# Shaping a minibinder against a cyanobacterial SnoaL-like protein

The target, a SnoaL-like domain-containing protein from Cyanophyceae: MSTISTQAIATLIANYFAATRAMDVEAWLETFAEDAIDYDPVGGAVLEGHTAIRQFFLSIAGMFETVGLTEEFVHIVDNEVAVKWTGRGIGKNGHEVIFEGIDIFEINAAGKIQTLRAYWNPEVAIAALQR

The starting design, a 69-residue minibinder: HPLTEAEKRRAISGQRGFFLQMARIHERELRENEERGTEEAREGNEFLEELFRDLRKAFVNFVAEVLAQ

The binder lays two helices across the site. One side of the site includes target Glu48 and the helical residues Thr51, Ala52, Gln55, Phe56, Ser59, Ile60 and Met63. The other includes target Pro122, Glu123, Ile126, Ala127, Leu129 and Gln130, also helical. Target loops contribute Pro41 and Asn93.

All structures and outcomes here are computed predictions, and none comes from an assay. Each variant is compared with the parent sequence, meaning the best design so far. Residues belong to the binder unless marked as the target's.

## The helix faces and the N-terminal loop

Problem: How does p.Gly14Trp + p.Ile25His affect recognition of the target?

Solution: Predicted recognition suffers greatly, and no reliable binding arrangement emerges. In helix 1, Gly14 grazes target Ala45, Val46 and Leu47, while Ile25 rests against target Pro122, Glu123 and Ile126. Tryptophan may be too bulky for the first spot, and histidine too polar for the second.

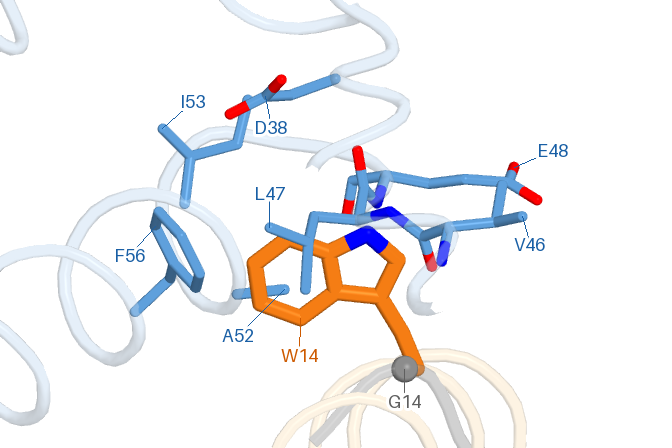
Substitution p.Gly14Trp overlaid on the parent pose, with the old residue gray, the new one orange, and target residues, including Val46, Leu47 and Phe56, blue. Here and below, any dashes link polar atoms that lie close in one sampled model; the text goes by what most predictions agree on, which may be fewer bonds.

Problem: Is p.Ala11Phe + p.Phe47Gln bad news for binding?

Solution: Yes, the prediction is very bad news. Ala11 in helix 1 only brushes target Ala52, so a ring might crowd it. Phe47 in helix 2 covers target Asn93, Leu129 and Gln130, and glutamine offers less nonpolar surface. The variant cannot be placed with confidence.

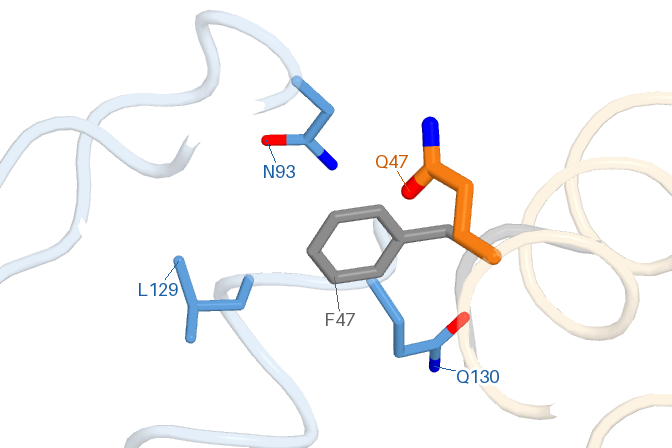
Substitution p.Phe47Gln overlaid on the parent pose, beside target Asn93, Leu129 and Gln130.

Problem: How does p.Glu29Trp + p.Phe62Gln bind compared with the parent sequence?

Solution: It is predicted to bind far more weakly, with no dependable pose. Tryptophan removes the charge of Glu29 (helix 1), which lies near acidic target Glu123, but probably sacrifices its hydrogen bond to target Gln130. Helix 2 also loses the ring that leans on target Thr51 and Gln55.

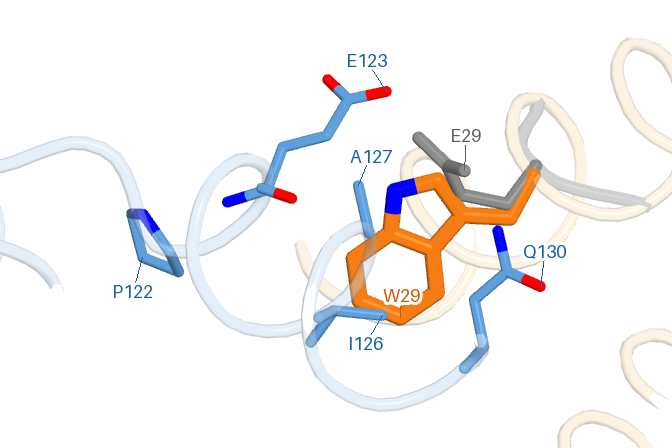
Substitution p.Glu29Trp overlaid on the parent pose, near target Glu123, Ala127 and Gln130.

Problem: Would p.Phe18Val + p.Arg28Ser + p.Glu29Lys bind better or worse than the parent sequence?

Solution: Far worse in the model, and its placement is uncertain. All three lie in helix 1. Valine probably cannot span target Phe56, Ser59 and Ile60 as Phe18 does, and serine cannot keep Arg28's salt bridge to target Glu123. These losses could mask any benefit from lysine's positive charge.

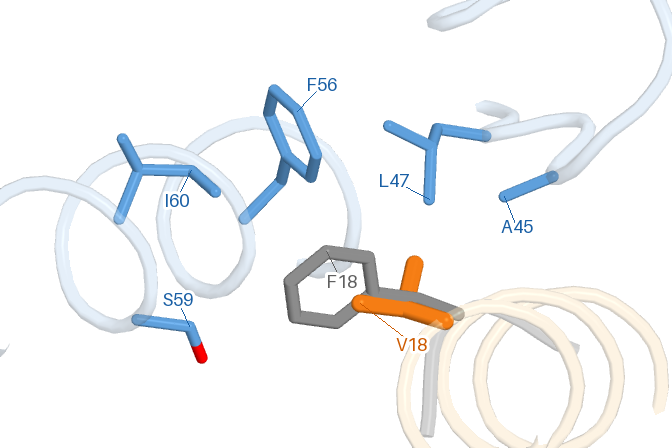
Substitution p.Phe18Val with target Phe56, Ser59 and Ile60.

Problem: What does p.Met22Gly + p.Leu48Val + p.Leu51Ala do to recognition?

Solution: Computed recognition falls sharply, leaving no convincing complex. Met22 in helix 1 meets target Met63 and Ile126, while Leu48 and Leu51 in helix 2 meet target Gln130 and Met63, respectively. Shrinking all three likely hollows out the interface, and glycine may also loosen the helix.

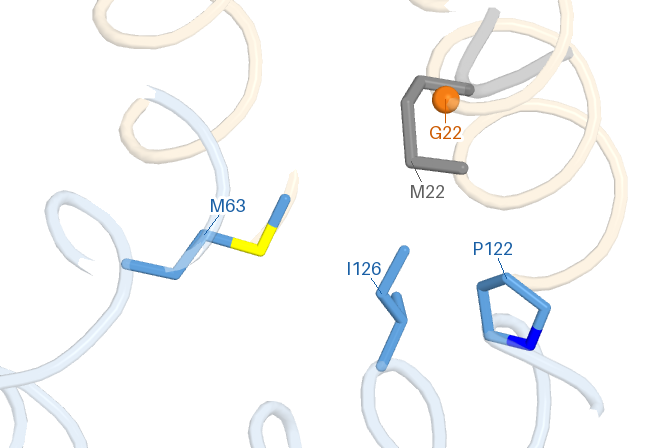
Substitution p.Met22Gly overlaid on the parent pose, with target Met63, Pro122 and Ile126.

Problem: Does p.Gln15Asp + p.Phe47Val spell trouble for binding?

Solution: Yes, serious trouble is predicted. Gln15 in helix 1 hydrogen-bonds to the backbone of target Ala52 and touches target Gln55. Aspartate is shorter and normally cannot donate such a bond, while valine at 47 may fall short of target Asn93 and Gln130. No trustworthy pose shows which matters more.

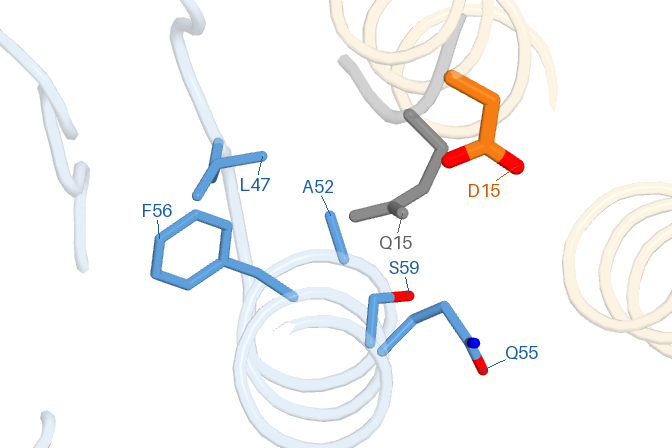
Substitution p.Gln15Asp overlaid on the parent pose, near target Ala52, Gln55 and Phe56.

Problem: How tightly does p.Leu3Glu + p.Arg10Lys + p.Phe62Pro bind relative to the parent sequence?

Solution: Much more weakly, by prediction, and without a settled pose. In the parent sequence, loop residue Leu3 and helical Phe62 both touch target Thr51, and Arg10 in helix 1 pairs with target Glu48. Lysine preserves that positive charge, but glutamate replaces a nonpolar contact and proline probably distorts helix 2.

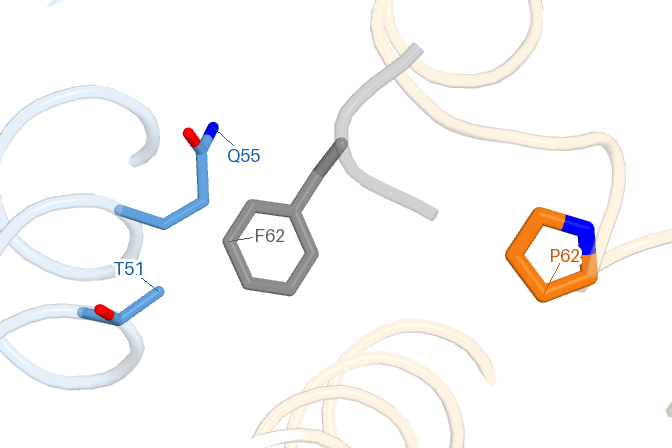
Substitution p.Phe62Pro overlaid on the parent pose, beside target Thr51 and Gln55.

## Around target Met63 and Gln130

Problem: Would p.Leu48Phe + p.Leu51Arg bind better or worse?

Solution: Much worse, according to a prediction that finds no clear docking arrangement. These helix 2 leucines lie against target Gln130 and Met63, respectively. Phenylalanine may overfill the first space, and arginine would bring a charge against a nonpolar methionine.

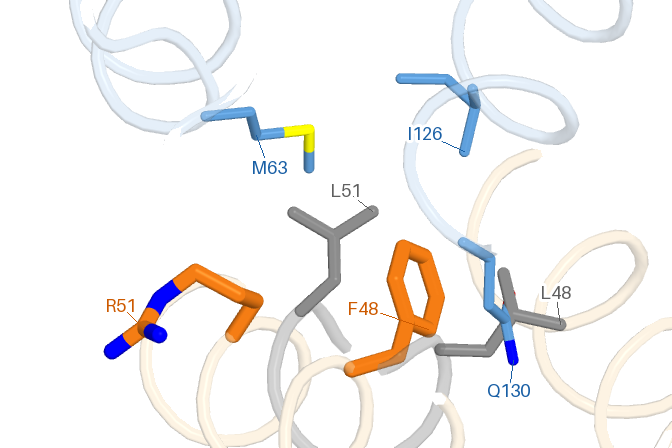
Substitutions p.Leu48Phe + p.Leu51Arg with target Met63, Ile126 and Gln130.

Problem: How does recognition respond to p.Asn33Phe + p.Gly44Ser?

Solution: Modelled recognition deteriorates badly, and the pose is unresolved. Asn33 in helix 1 hydrogen-bonds to target Gln130, which Gly44 in helix 2 just skims. A phenylalanine side chain cannot make that bond, and even serine may crowd the space glycine leaves.

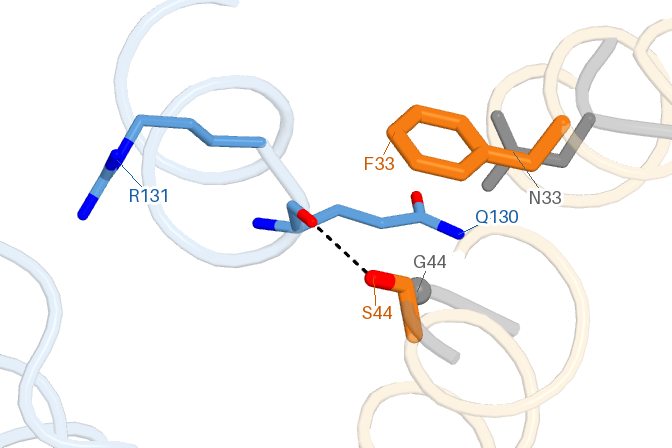
Substitutions p.Asn33Phe + p.Gly44Ser with target Gln130 and Arg131.

Problem: Is p.Leu51Ile + p.Ala58Asp bad news for binding?

Solution: No, it is predicted to be good news, and this variant replaces the starting design as the parent sequence. In helix 2, Ile51 keeps the nonpolar contact with target Met63. Ala58 hardly reaches target Gln55, whereas Asp58 hydrogen-bonds to target Ser59. That bond plausibly helps offset Leu3 slipping off target Thr51, though neither substitution is tested alone.

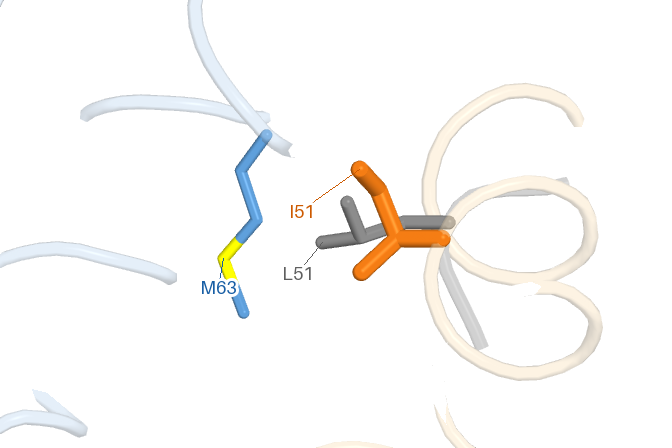
Substitution p.Leu51Ile beside target Met63.

Problem: How does p.Gln21Arg + p.Phe47Leu bind compared with this parent sequence?

Solution: It is expected to bind far more weakly and is dropped. Arg21 in helix 1 touches target Pro41 just as glutamine does, without gaining a charge partner. Phe47 now reaches target Lys92, Asn93, Leu129 and Gln130, but leucine lets go of the last two. Leu55 also leaves target Met63. The lost packing may outweigh any relief from Glu29 moving away from target Glu123.

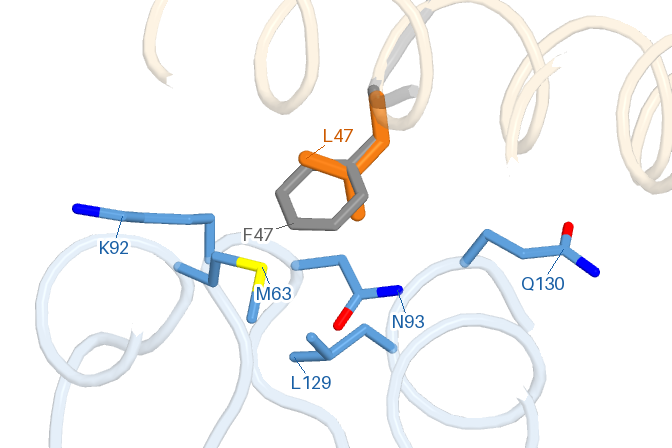
Substitution p.Phe47Leu with target Lys92, Asn93, Leu129 and Gln130.

Problem: Would p.Glu29Arg + p.Phe47Ile bind better or worse than the parent sequence?

Solution: Better, by prediction, and both substitutions are carried forward. Arg29 turns a like-charge encounter with target Glu123 into a salt bridge, still touching target Ala127 and hydrogen-bonding to target Gln130. Ile47 retains only target Asn93 and Gln130, but Ile51 picks up target Leu129, and Leu55 gains target Ser59. Charge matching is a likely contributor, although its effect is not isolated.

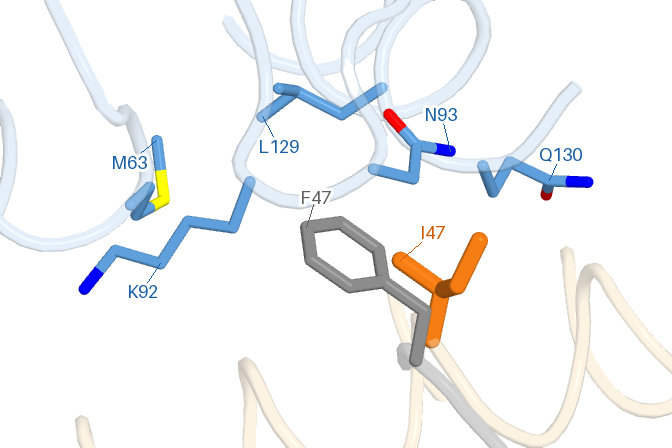
Substitution p.Phe47Ile with target Asn93, Leu129 and Gln130.

## From target Phe56 to Pro122

Problem: What is the effect of p.Gln15Ile + p.Glu27Leu + p.Leu30Tyr on recognition?

Solution: Predicted recognition improves, and all three helix 1 substitutions join the parent sequence. Position 15 trades its hydrogen bond to the target backbone for packing against target Ala52, Gln55 and Phe56, suggesting that this patch suits a nonpolar side chain. Leu55 loses target Ser59. Positions 27 and 30 make no lasting target contact before or after, so contacts cannot explain any part they play.

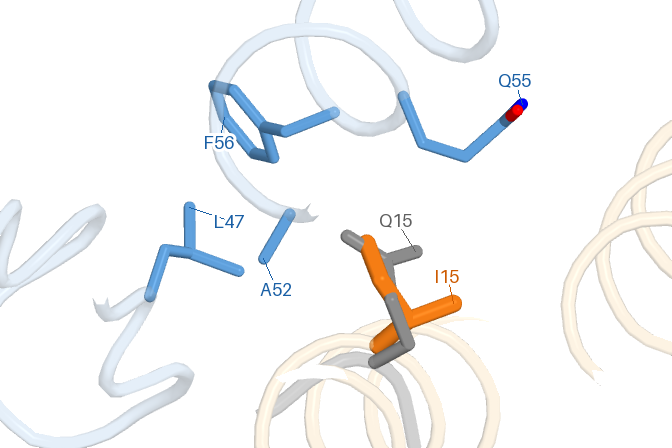
Substitution p.Gln15Ile with target Ala52, Gln55 and Phe56.

Problem: Does p.Phe18Ala + p.Ile25Met + p.Ile51Gln harm binding?

Solution: Yes, the computed harm is large, with no credible pose. Alanine removes the ring lying on target Phe56, Ser59 and Ile60. Flexible methionine may fit target Pro122 and Ile126 less snugly than Ile25, and glutamine would set a polar group against target Met63 and Leu129. Any of these could contribute.

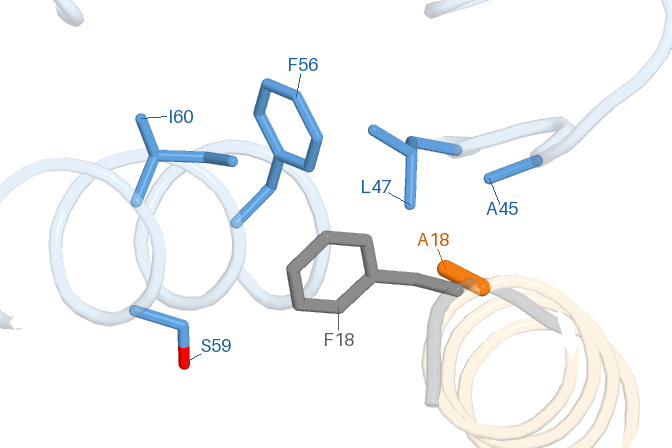
Substitution p.Phe18Ala overlaid on the parent pose, with target Phe56, Ser59 and Ile60.

Problem: How does binding by p.Arg28Tyr + p.Ile51Val compare with the parent sequence?

Solution: It is modelled as far weaker. Tyr28 merely grazes target Glu123, where arginine forms a salt bridge. The shorter Val51 holds target Met63 but no longer reaches target Leu129. Met22 gains contact with target Met63, apparently too little to compensate.

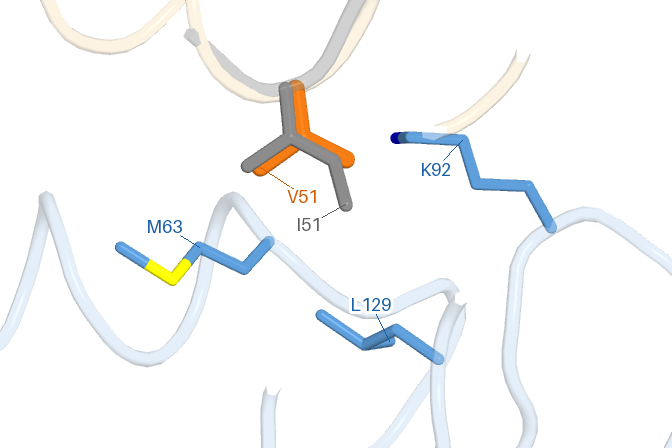
Substitution p.Ile51Val with target Met63, Lys92 and Leu129.

Problem: Would p.Gln21Tyr + p.Leu48Trp bind better or worse?

Solution: Worse in the prediction, so the parent sequence stands. Tyr21 extends from target Pro41 to target Gly44 and Pro122, and Trp48 adds target Ile126 to its contact with target Gln130. However, Met22 shifts from target Pro122 to target Ile126, Ile25 also loses that proline, and Asn33 loses its hydrogen bond to target Gln130. The larger rings may gain their contacts by displacing well-placed neighbours.

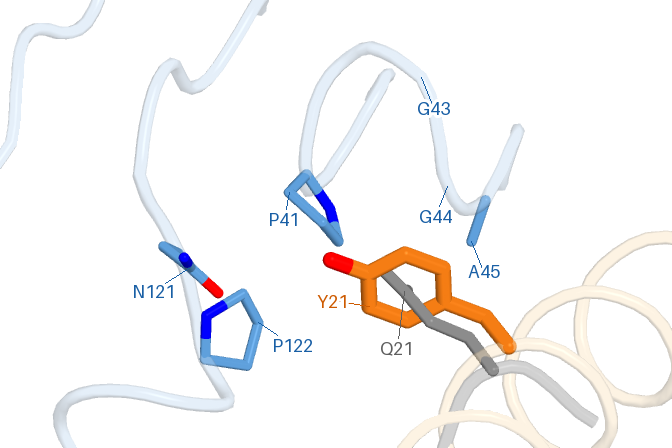
Substitution p.Gln21Tyr with target Pro41, Gly44 and Pro122.

## The whole interface

The best design carries p.Gln15Ile + p.Glu27Leu + p.Glu29Arg + p.Leu30Tyr + p.Phe47Ile + p.Leu51Ile + p.Ala58Asp. It is predicted to bind far better than the starting design, through a confidently modelled interface.

Its sequence: HPLTEAEKRRAISGIRGFFLQMARIHLRRYRENEERGTEEAREGNEILEEIFRDLRKDFVNFVAEVLAQ

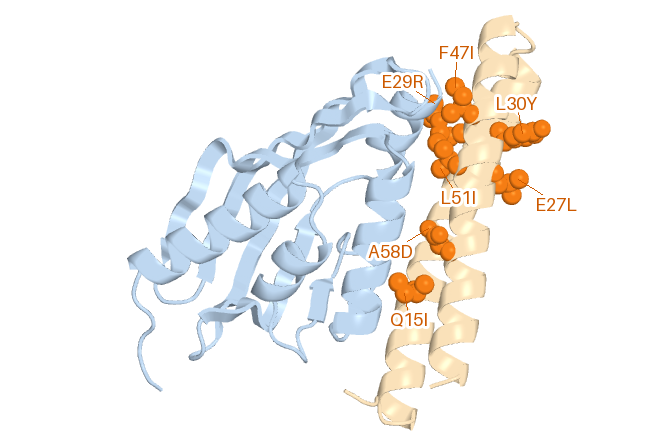
The final complex, with the target pale blue, the binder pale orange, and side chains that differ from the start as orange spheres.

Every variant combines substitutions, so lessons about single positions remain inferences. On helix 1, the predictions favor nonpolar side chains: Ile15 and aromatic Phe18 around target Phe56, and Met22 and Ile25 at target Pro122. On helix 2, they favor medium-sized aliphatic ones: Ile47 and Leu48 at target Gln130, and Ile51 and Leu55 at target Met63. Phe62 adds a ring against target Thr51, Ala52 and Gln55. Shape may matter too, since leucine at 47 and valine at 51 appear only in much poorer variants.

Around this packing, the predictions favor matched polar partners: Arg10 for target Glu48, Arg28 and Arg29 for target Glu123, Asn33 for target Gln130, and Asp58 for target Ser59. They argue against shrinking Phe18 or Met22, placing polar groups at 51, removing the charge at 28, putting proline in helix 2, or crowding positions 11, 14, 21 and 48 with large rings.